Scientist: The target is a pentapeptide repeat-containing protein from Gammaproteobacteria: SDLAGGDFRGLDLRLLDAARVDFSDAYFRGADLRGVDLREARLEGASLAHAQISGTYFPLRLAPDEIRMSVNFGTRLRYLPEP

The starting antibody Fv, with heavy (HC) and light (LC) chains each numbered sequentially, is: VH: EVKLEESGGGLVQPGGSMKLSCAASGFDFSRYPMDWVRQSPEKGLEWVAEIDTKAYNYAIHYAESVKGRFTVSRDDSKSSVYLQMNSLRAEDTGIYYCSGYVLYYWGQGTLVTVSA VL: QVVLTQSPGIMSASPGEKVTITCSASSSVDFVYWFQQKPGTSPKLWIYSTSDLKSGVPARFRGSGSGTSYSLTISRMEAEDAATYYCQQIDEHPITFGGGTKLEIK

A model of the two together, with the target as the first chain:
Amino acid sequence: SDLAGGDFRGLDLRLLDAARVDFSDAYFRGADLRGVDLREARLEGASLAHAQISGTYFPLRLAPDEIRMSVNFGTRLRYLPEP
Amino acid sequence: EVKLEESGGGLVQPGGSMKLSCAASGFDFSRYPMDWVRQSPEKGLEWVAEIDTKAYNYAIHYAESVKGRFTVSRDDSKSSVYLQMNSLRAEDTGIYYCSGYVLYYWGQGTLVTVSA
Amino acid sequence: QVVLTQSPGIMSASPGEKVTITCSASSSVDFVYWFQQKPGTSPKLWIYSTSDLKSGVPARFRGSGSGTSYSLTISRMEAEDAATYYCQQIDEHPITFGGGTKLEIK
């Protein structure tokens, strides 16, 4: 489904089924994403400021440092360039 | 302790060239984009350029006011970022700051004066 | 590009007064940074990610806002708070700053 630009700030999303969901440019500030499987979601441009991400599975093209910067500062997630 | 130390500023004539350097320590320099920001009384704080990491192919962005005249580069082995400034104009006068770790850390700046 | 407009440009406050400085964005951003600058020194990051105080910043400072409207608040003005404050967005390039608010004591 298409949830691009969506506002999920502060929500408890621990039971979210994120398979094939488009979260491009979405706002997850303060959201609880613990244990959520985001590997098949689209997250380019999404922001994770202060999100709880323990045990969260991210798409492989999102570098760990990019995720950390977004959690710490709120920067928009960027995928690594394709090989 | 994080340190960013700019150098290379000074007096230069309009149309001239100058290269600024910034040496960083105290954080993992190669993992973060680096930025140049300048400040003048007339324009306040103005972002100038950004250079990304190797993982993002050292992607570069410039302010429109400097595009084509300035070149940003980095040397991860020396934890340094550089700004080559060509075709300098009076409006380029200002204090130039190096910034890193998502604009979290700032140096003390180096003064560039472009005057006849 | 995103234009940040700060208000007021200059203000004075007595010790103990509450101070509020605003930053208005021409289009929505997710967060702003705030910088404090005293004469003769570089800008110092004061508040990041809208509301997070940088280490060493007194607890009397508070950042808030969302979308196009952000503010920096000092609950009780102190003499050392006199400075110029700048907001900044890094949501999109070009990175932009507000024009600054000069805060004076008394």
């Amino acid at each position: 489904s298409d949830l691009a630009g969506g506002d999920f700030r502060g929500l408890d999303l621990r039971l979210l089924d994120a398979a094939r969901v488009d979260f491009s440019d979405a706002y997850f500030r303060g959201a609880d994403l613990r244990g959520v499987d985001l590997r098949e979601a689209r997250l380019e441009g999404a922001s994770l400021a202060h999100a709880q991400i323990s045990g969260t599975y991210f798409p492989l093209r999102l570098a760990p440092d990019e995720i950390r910067m977004s959690v710490n500062f709120g920067t928009r997630l960027r995928y690594l360039p394709e090989p | 302790e994080v340190k960013l130390e700019e150098s290379g500023g000074g007096l230069v004539q309009p149309g001239g060239s100058m290269k600024l350097s910034c040496a960083a320590s105290g954080f993992d320099f190669s993992r973060y984009p680096m930025d140049w920001v300048r400040q003048s009384p007339e324009k306040g704080l103005e972002w100038v350029a950004e250079i990304d990491t190797k993982a993002y192919n050292y992607a570069i962005h410039y302010a429109e006011s400097v595009k084509g005249r300035f070149t940003v580069s980095r040397d991860d082995s020396k934890s340094s970022v550089y700004l080559q400034m060509n075709s300098l104009r009076a409006e380029d006068t200002g204090i130039y700051y190096c910034s890193g770790y998502v604009l979290y850390y700032w140096g003390q700046g180096t003064l560039v004066t472009v005057s006849a | 590009q995103v234009v940040l407009t700060q208000s007021p440009g200059i203000m004075s406050a007595s010790p103990g007064e509450k101070v509020t400085i605003t930053c208005s964005a021409s289009s929505s951003v997710d967060f702003v940074y705030w910088f404090q600058q005293k004469p003769g020194t570089s800008p110092k990051l004061w508040i990041y990610s809208t509301s997070d105080l940088k280490s060493g910043v007194p607890a009397r400072f508070r950042g808030s806002g969302s979308g196009t409207s952000y503010s920096l608040t000092i609950s009780r003005m102190e003499a050392e708070d006199a400075a110029t404050y700048y907001c900044q967005q890094i949501d999109e390039h070009p990175i932009t700053f507000g024009g600054g608010t000069k805060l004076e004591i008394k």

Colleague: All structures and binding changes here are computed predictions, not measurements.

Scientist: What does the first step, HC Y56N + LC F31W + LC Y48W, do?

Colleague: It gives a far poorer predicted binder. HC Tyr56 in CDR-H2 starts out hydrogen-bonded to target Glu66 and resting against Arg78, Leu80 and Pro81, a surface asparagine probably cannot cover. LC Phe31 meets target Gly74 and Thr75, and framework LC Tyr48 meets target Phe73. The variant has no reliable placement, so its contacts are unknown.

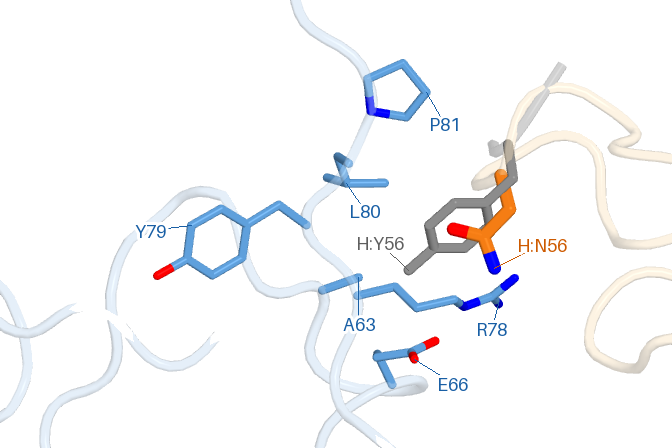
HC Y56N overlaid on the starting pose near target Glu66, Arg78 and Leu80, with the old side chain gray, the new orange and target residues blue. These views use one predicted model apiece and draw its polar contacts as dashes; the description keeps to bonds found in a majority of the models.

Scientist: And HC Y56V + LC Y33W + LC Y48S?

Colleague: That is computed to be strongly unfavorable, with no dependable pose. Two contacting tyrosines shrink, while CDR-L1's LC Tyr33, which grazes target Phe73, grows. Lost packing or crowding could be responsible.

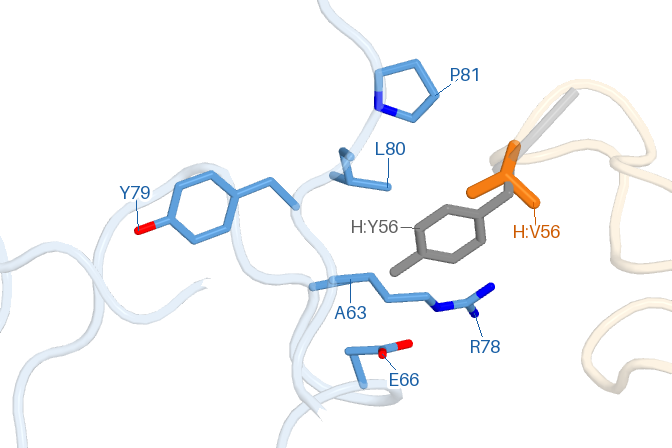
HC Y56V overlaid on the starting pose, beside target Glu66, Arg78 and Pro81.

Scientist: What about LC D30Y + LC F31Y + LC I90T?

Colleague: Predicted binding is about unchanged, so the start remains the incumbent. In CDR-L1, LC Tyr30 gives up a salt bridge to target Arg9 and picks up Asp25 and Arg76, while LC Tyr31 takes over the hydrogen bond to target Ser47. LC Thr90 in CDR-L3 loses a marginal contact. Gains and losses seem to cancel.

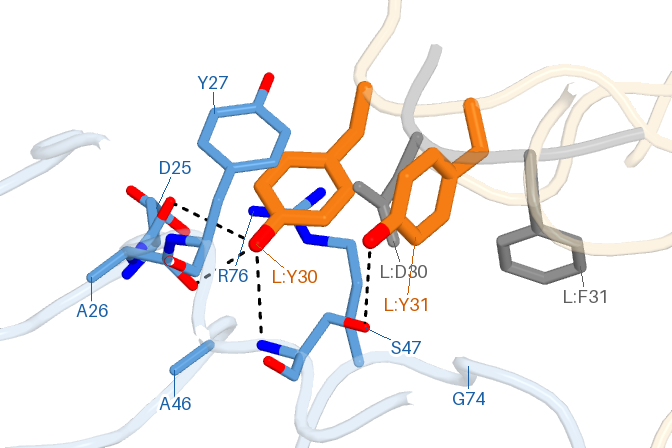
LC D30Y + LC F31Y with target Asp25, Tyr27, Ser47 and Arg76.

Scientist: How does HC D52W + HC Y101H + HC V102S fare?

Colleague: It is a much poorer predicted binder and cannot be placed confidently. HC Asp52 in CDR-H2 normally pairs with target Arg78. In CDR-H3, HC Tyr101 and HC Val102 cover target Phe73, the valine also reaching Met69. More polar replacements probably suit that greasy helical patch less well.

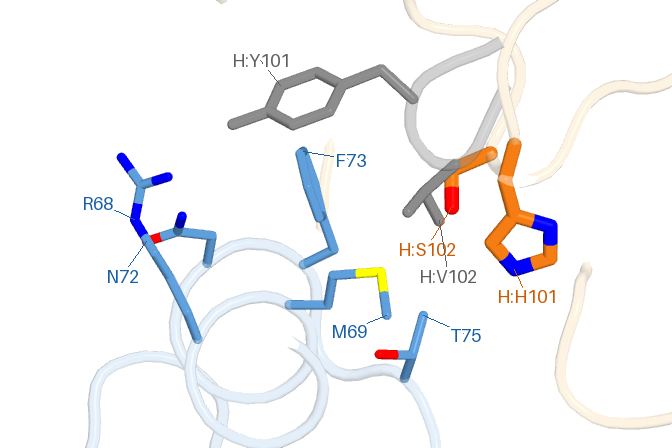
HC Y101H + HC V102S overlaid on the starting pose, near target Met69 and Phe73.

Scientist: And HC Y56R + LC Y48Q + LC D52R?

Colleague: It is computed to be very unfavorable, and the pose is uncertain. Two aromatic contacts are replaced, and CDR-L2's LC Asp52, which hydrogen-bonds to target His50, reverses charge. Added arginines may clash electrostatically with this arginine-rich site.

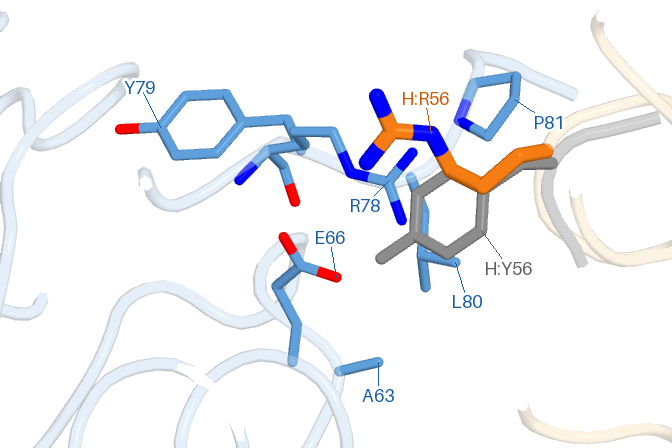
HC Y56R overlaid on the starting pose, near target Glu66 and Arg78.

Scientist: What comes of HC D52N + HC Y104L + LC T50A?

Colleague: A far poorer predicted binder, lacking a trustworthy pose. The edits remove the charge facing target Arg78, a CDR-H3 ring against target Phe73, and a hydroxyl near target Arg29. Their effects cannot be separated.

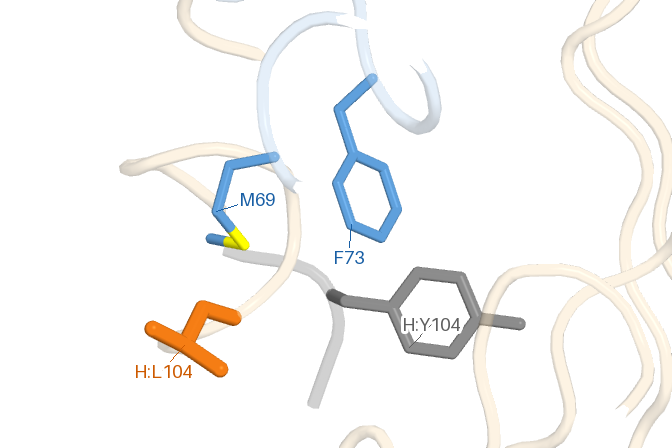
HC Y104L beside target Met69 and Phe73.

Scientist: How about HC Y101K + LC Y33N + LC D52G?

Colleague: It is computed to be roughly neutral, and the incumbent stays. HC Lys101 only brushes target Phe73, while LC Asn33 and LC Gly52 make no lasting contact. However, LC Ser49 now hydrogen-bonds to target His50 and HC Pro33 meets target Met69, which may compensate.

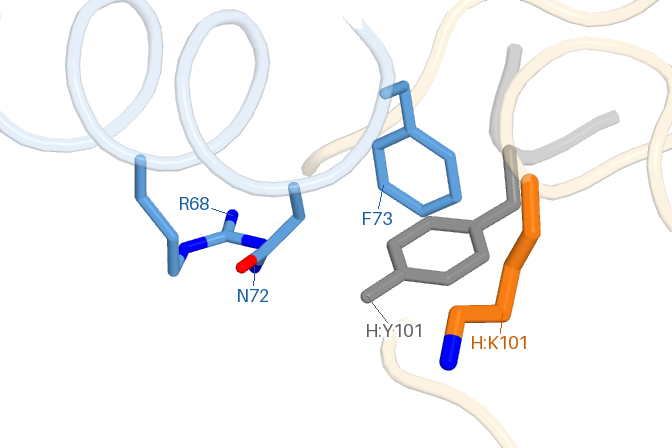
HC Y101K with target Arg68, Asn72 and Phe73.

Scientist: And HC Y32W + LC Y48H + LC D91G?

Colleague: This is a much poorer predicted binder, with no settled placement. Glycine cannot keep the salt bridge from CDR-L3's LC Asp91 to target Arg76. Changing the rings against target Met69 and Phe73 may also cost something.

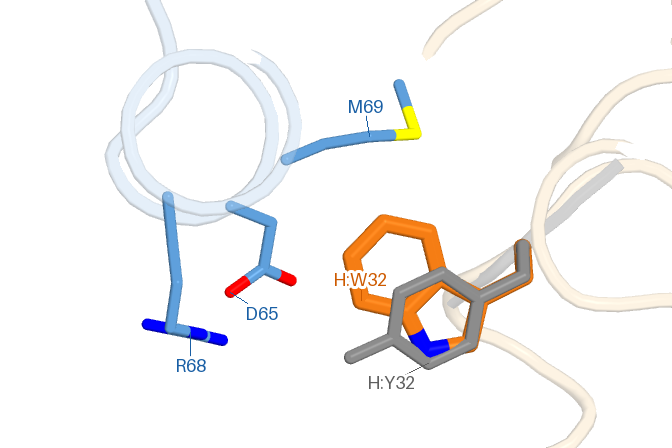
HC Y32W near target Asp65, Arg68 and Met69.

Scientist: What does HC Y56H + LC K54E + LC D91E give?

Colleague: It is computed to be unfavorable, and its contacts are uncertain. LC Lys54 has no stable target contact to lose, and LC Glu91 keeps its predecessor's charge. That suggests the smaller ring at HC position 56 as a cause, without isolating it.

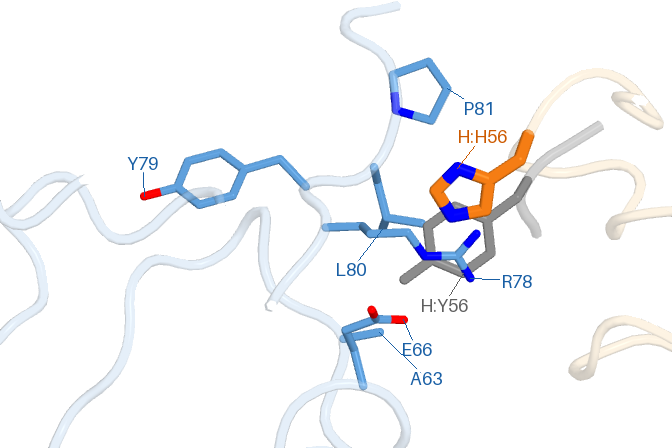
HC Y56H with target Glu66, Arg78 and Leu80.

Scientist: And HC R31S + HC A55G + LC D52K?

Colleague: A far poorer predicted binder, again without a reliable pose. Serine cannot replace the salt bridge from CDR-H1's HC Arg31 to target Asp65. Glycine may loosen CDR-H2 near target Leu80, and lysine reverses the charge facing target His50.

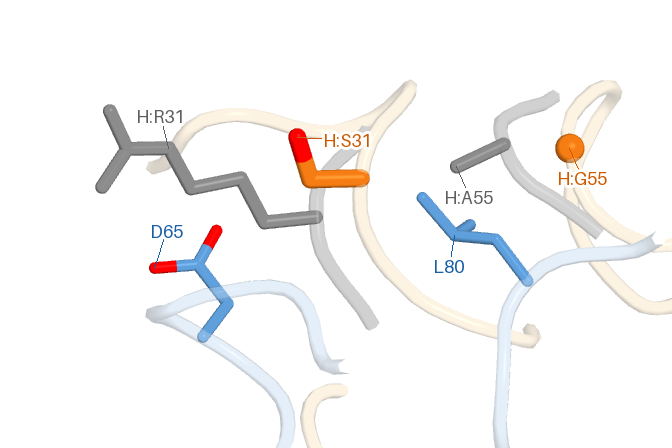
HC R31S + HC A55G with target Asp65 and Leu80.

Scientist: What about LC S49I + LC D52E + LC D91E?

Colleague: It is a far better predicted binder and becomes the incumbent. In CDR-L2, LC Ile49 trades serine's hydrogen bonds to target Arg29 and the Phe73 backbone for packing across Ala49, His50 and Phe73. LC Glu52 now leans on target His50. The longer LC Glu91 keeps the salt bridge to target Arg76 and adds hydrogen bonds with it and Tyr27.

Nearby, LC Asp30 gains a salt bridge to target Arg29 and LC Tyr33 bonds to the target Phe73 backbone, though LC Tyr48 leaves that ring. Greater hydrophobic coverage and acidic reach plausibly help, but no edit earns the credit alone.

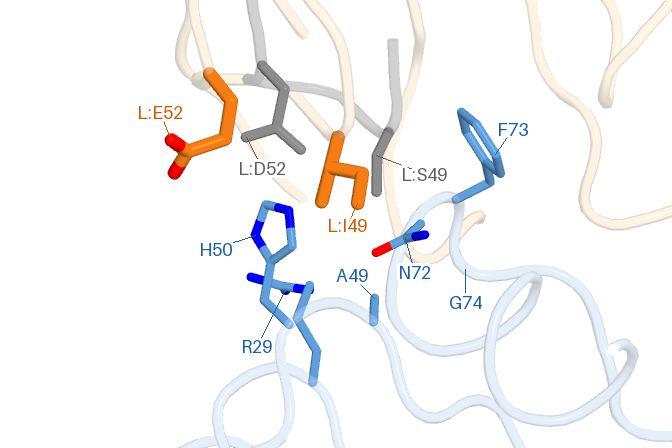
LC S49I + LC D52E with target Arg29, Ala49, His50 and Phe73.

Scientist: From that incumbent, what does HC Y32S + LC D30F + LC E52T do?

Colleague: It is computed to be strongly unfavorable, leaving the pose unresolved. Phenylalanine cannot make LC Asp30's salt bridges to target Arg9 and Arg29, and the side chains against target Met69 and His50 shrink. An earlier neutral step includes LC Tyr30, so losing that acid may not be the whole explanation.

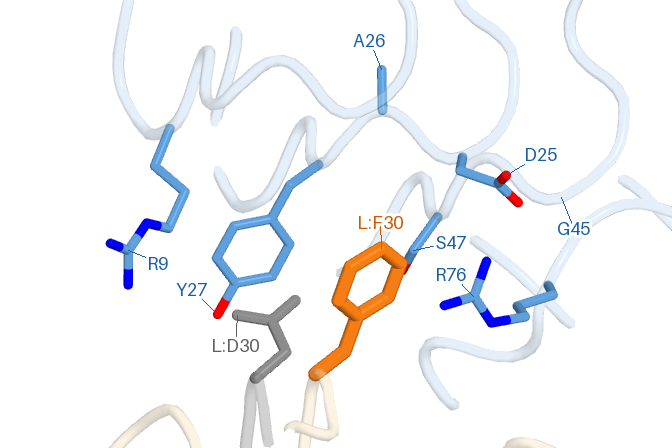
LC D30F near target Arg9, Tyr27 and Ser47.

Scientist: And HC D52Y + HC Y104F + LC I49V?

Colleague: That is a much poorer predicted binder. HC Tyr52 exchanges the salt bridge to target Arg78 for a hydrogen bond and packing, and HC Phe104 still meets target Phe73. The shorter LC Val49 loses target Ala49. These modest changes do not readily explain so large a drop.

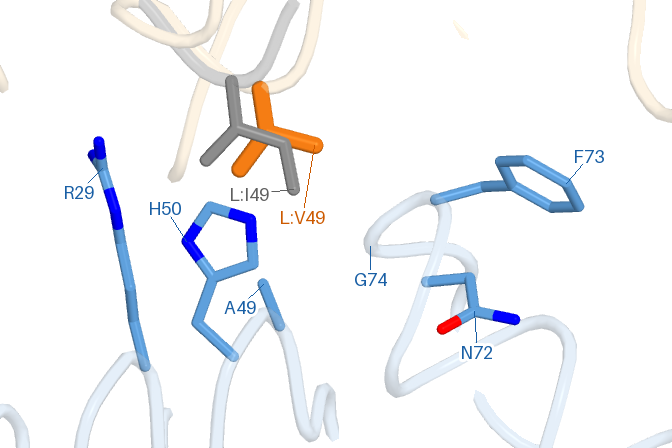
LC I49V with target Ala49, His50 and Phe73.

Scientist: How does HC N57D + LC I49S + LC E52N fare?

Colleague: It is computed to be very unfavorable, with no convincing placement. Returning to serine probably sacrifices LC Ile49's hydrophobic coverage, and the acid beside target His50 goes too. HC Asn57 in CDR-H2 only skims target Pro81 in the incumbent.

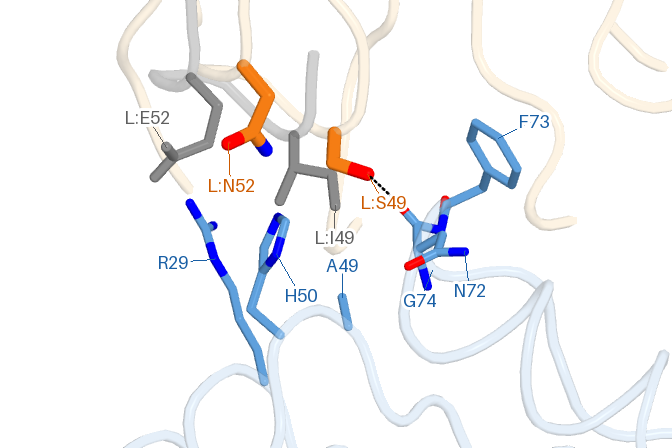
LC I49S + LC E52N near target Ala49, His50 and Phe73.

Scientist: And HC Y56R + LC D30N + LC I90K?

Colleague: A far poorer predicted binder, whose contacts cannot be assigned. It gives up HC Tyr56's ring and LC Asp30's charge. Every edit makes the binder more positive, probably a poor match for the target's arginines.

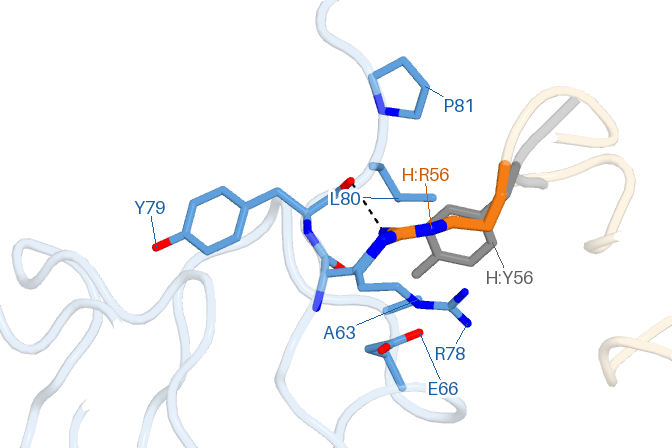
HC Y56R beside target Glu66, Arg78 and Leu80.

Scientist: What about HC P33E + LC Y33F + LC I49P?

Colleague: It is computed to be highly unfavorable, and no pose is dependable. LC Phe33 lacks the hydroxyl that bonds to the target Phe73 backbone. Proline may distort CDR-L2, and HC Glu33 in CDR-H1 would put charge near hydrophobic target Met69.

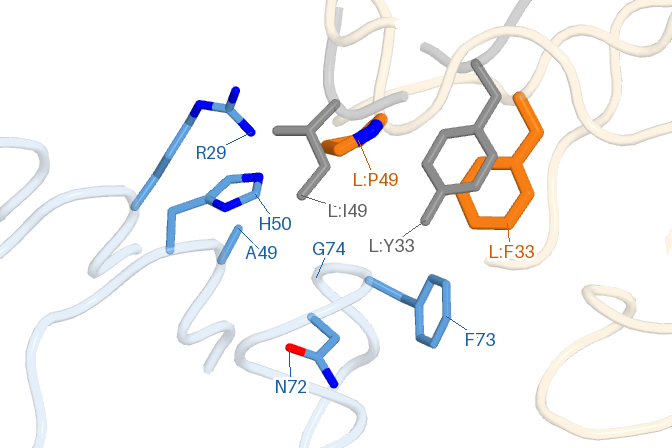
LC I49P + LC Y33F with target Ala49, His50 and Phe73.

Scientist: And HC Y32L + HC D52L + HC N57S?

Colleague: It is a far better predicted binder and replaces the incumbent. HC Leu52 lies against target Arg78, while HC Glu50 takes over the salt bridge. HC Leu32 lets go of target Met69, which HC Tyr101 now covers, and HC Ser57 remains peripheral near target Pro81. Giving the arginine both a nonpolar neighbor and an acid may help, though the edits are not tested separately.

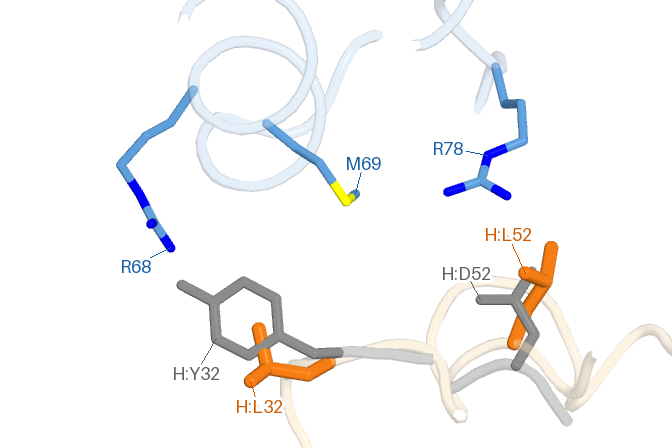
HC D52L + HC Y32L with target Arg68, Met69 and Arg78.

Scientist: Which design is best overall?

Colleague: The one carrying LC S49I + LC D52E + LC D91E and HC Y32L + HC D52L + HC N57S. It is a far better predicted binder than the start, with a confidently modelled interface: VH: EVKLEESGGGLVQPGGSMKLSCAASGFDFSRLPMDWVRQSPEKGLEWVAEILTKAYSYAIHYAESVKGRFTVSRDDSKSSVYLQMNSLRAEDTGIYYCSGYVLYYWGQGTLVTVSA VL: QVVLTQSPGIMSASPGEKVTITCSASSSVDFVYWFQQKPGTSPKLWIYITSELKSGVPARFRGSGSGTSYSLTISRMEAEDAATYYCQQIEEHPITFGGGTKLEIK

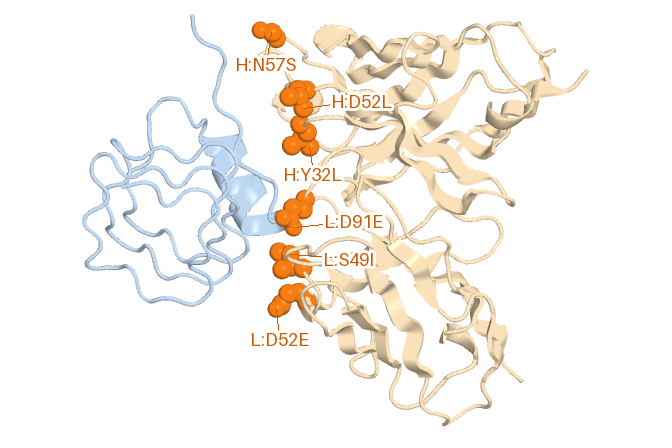
The final complex, with the target pale blue, the binder pale orange and side chains that differ from the start as orange spheres.

Scientist: So what does this target want from a binder?

Colleague: The predictions favor a hydrophobic center flanked by acids. HC Tyr101, HC Val102, HC Tyr104 and LC Ile49 surround target Phe73, with the first two covering Met69 and the isoleucine reaching Ala49 and His50. LC Tyr33 supplies a hydroxyl to the target backbone there.

Around them, LC Asp30 pairs with target Arg9 and Arg29, LC Glu91 and LC Glu92 with target Arg76, and HC Glu50 with target Arg78, beside nonpolar HC Leu52. HC Arg31 provides a positive partner for target Asp65, and HC Tyr56 combines ring packing with a hydrogen bond to target Glu66.

The predictions disfavor combinations that replace HC Tyr56, shorten LC Ile49 or add positive charge near the target's arginines. Since every step bundles edits, each single-position preference remains an inference.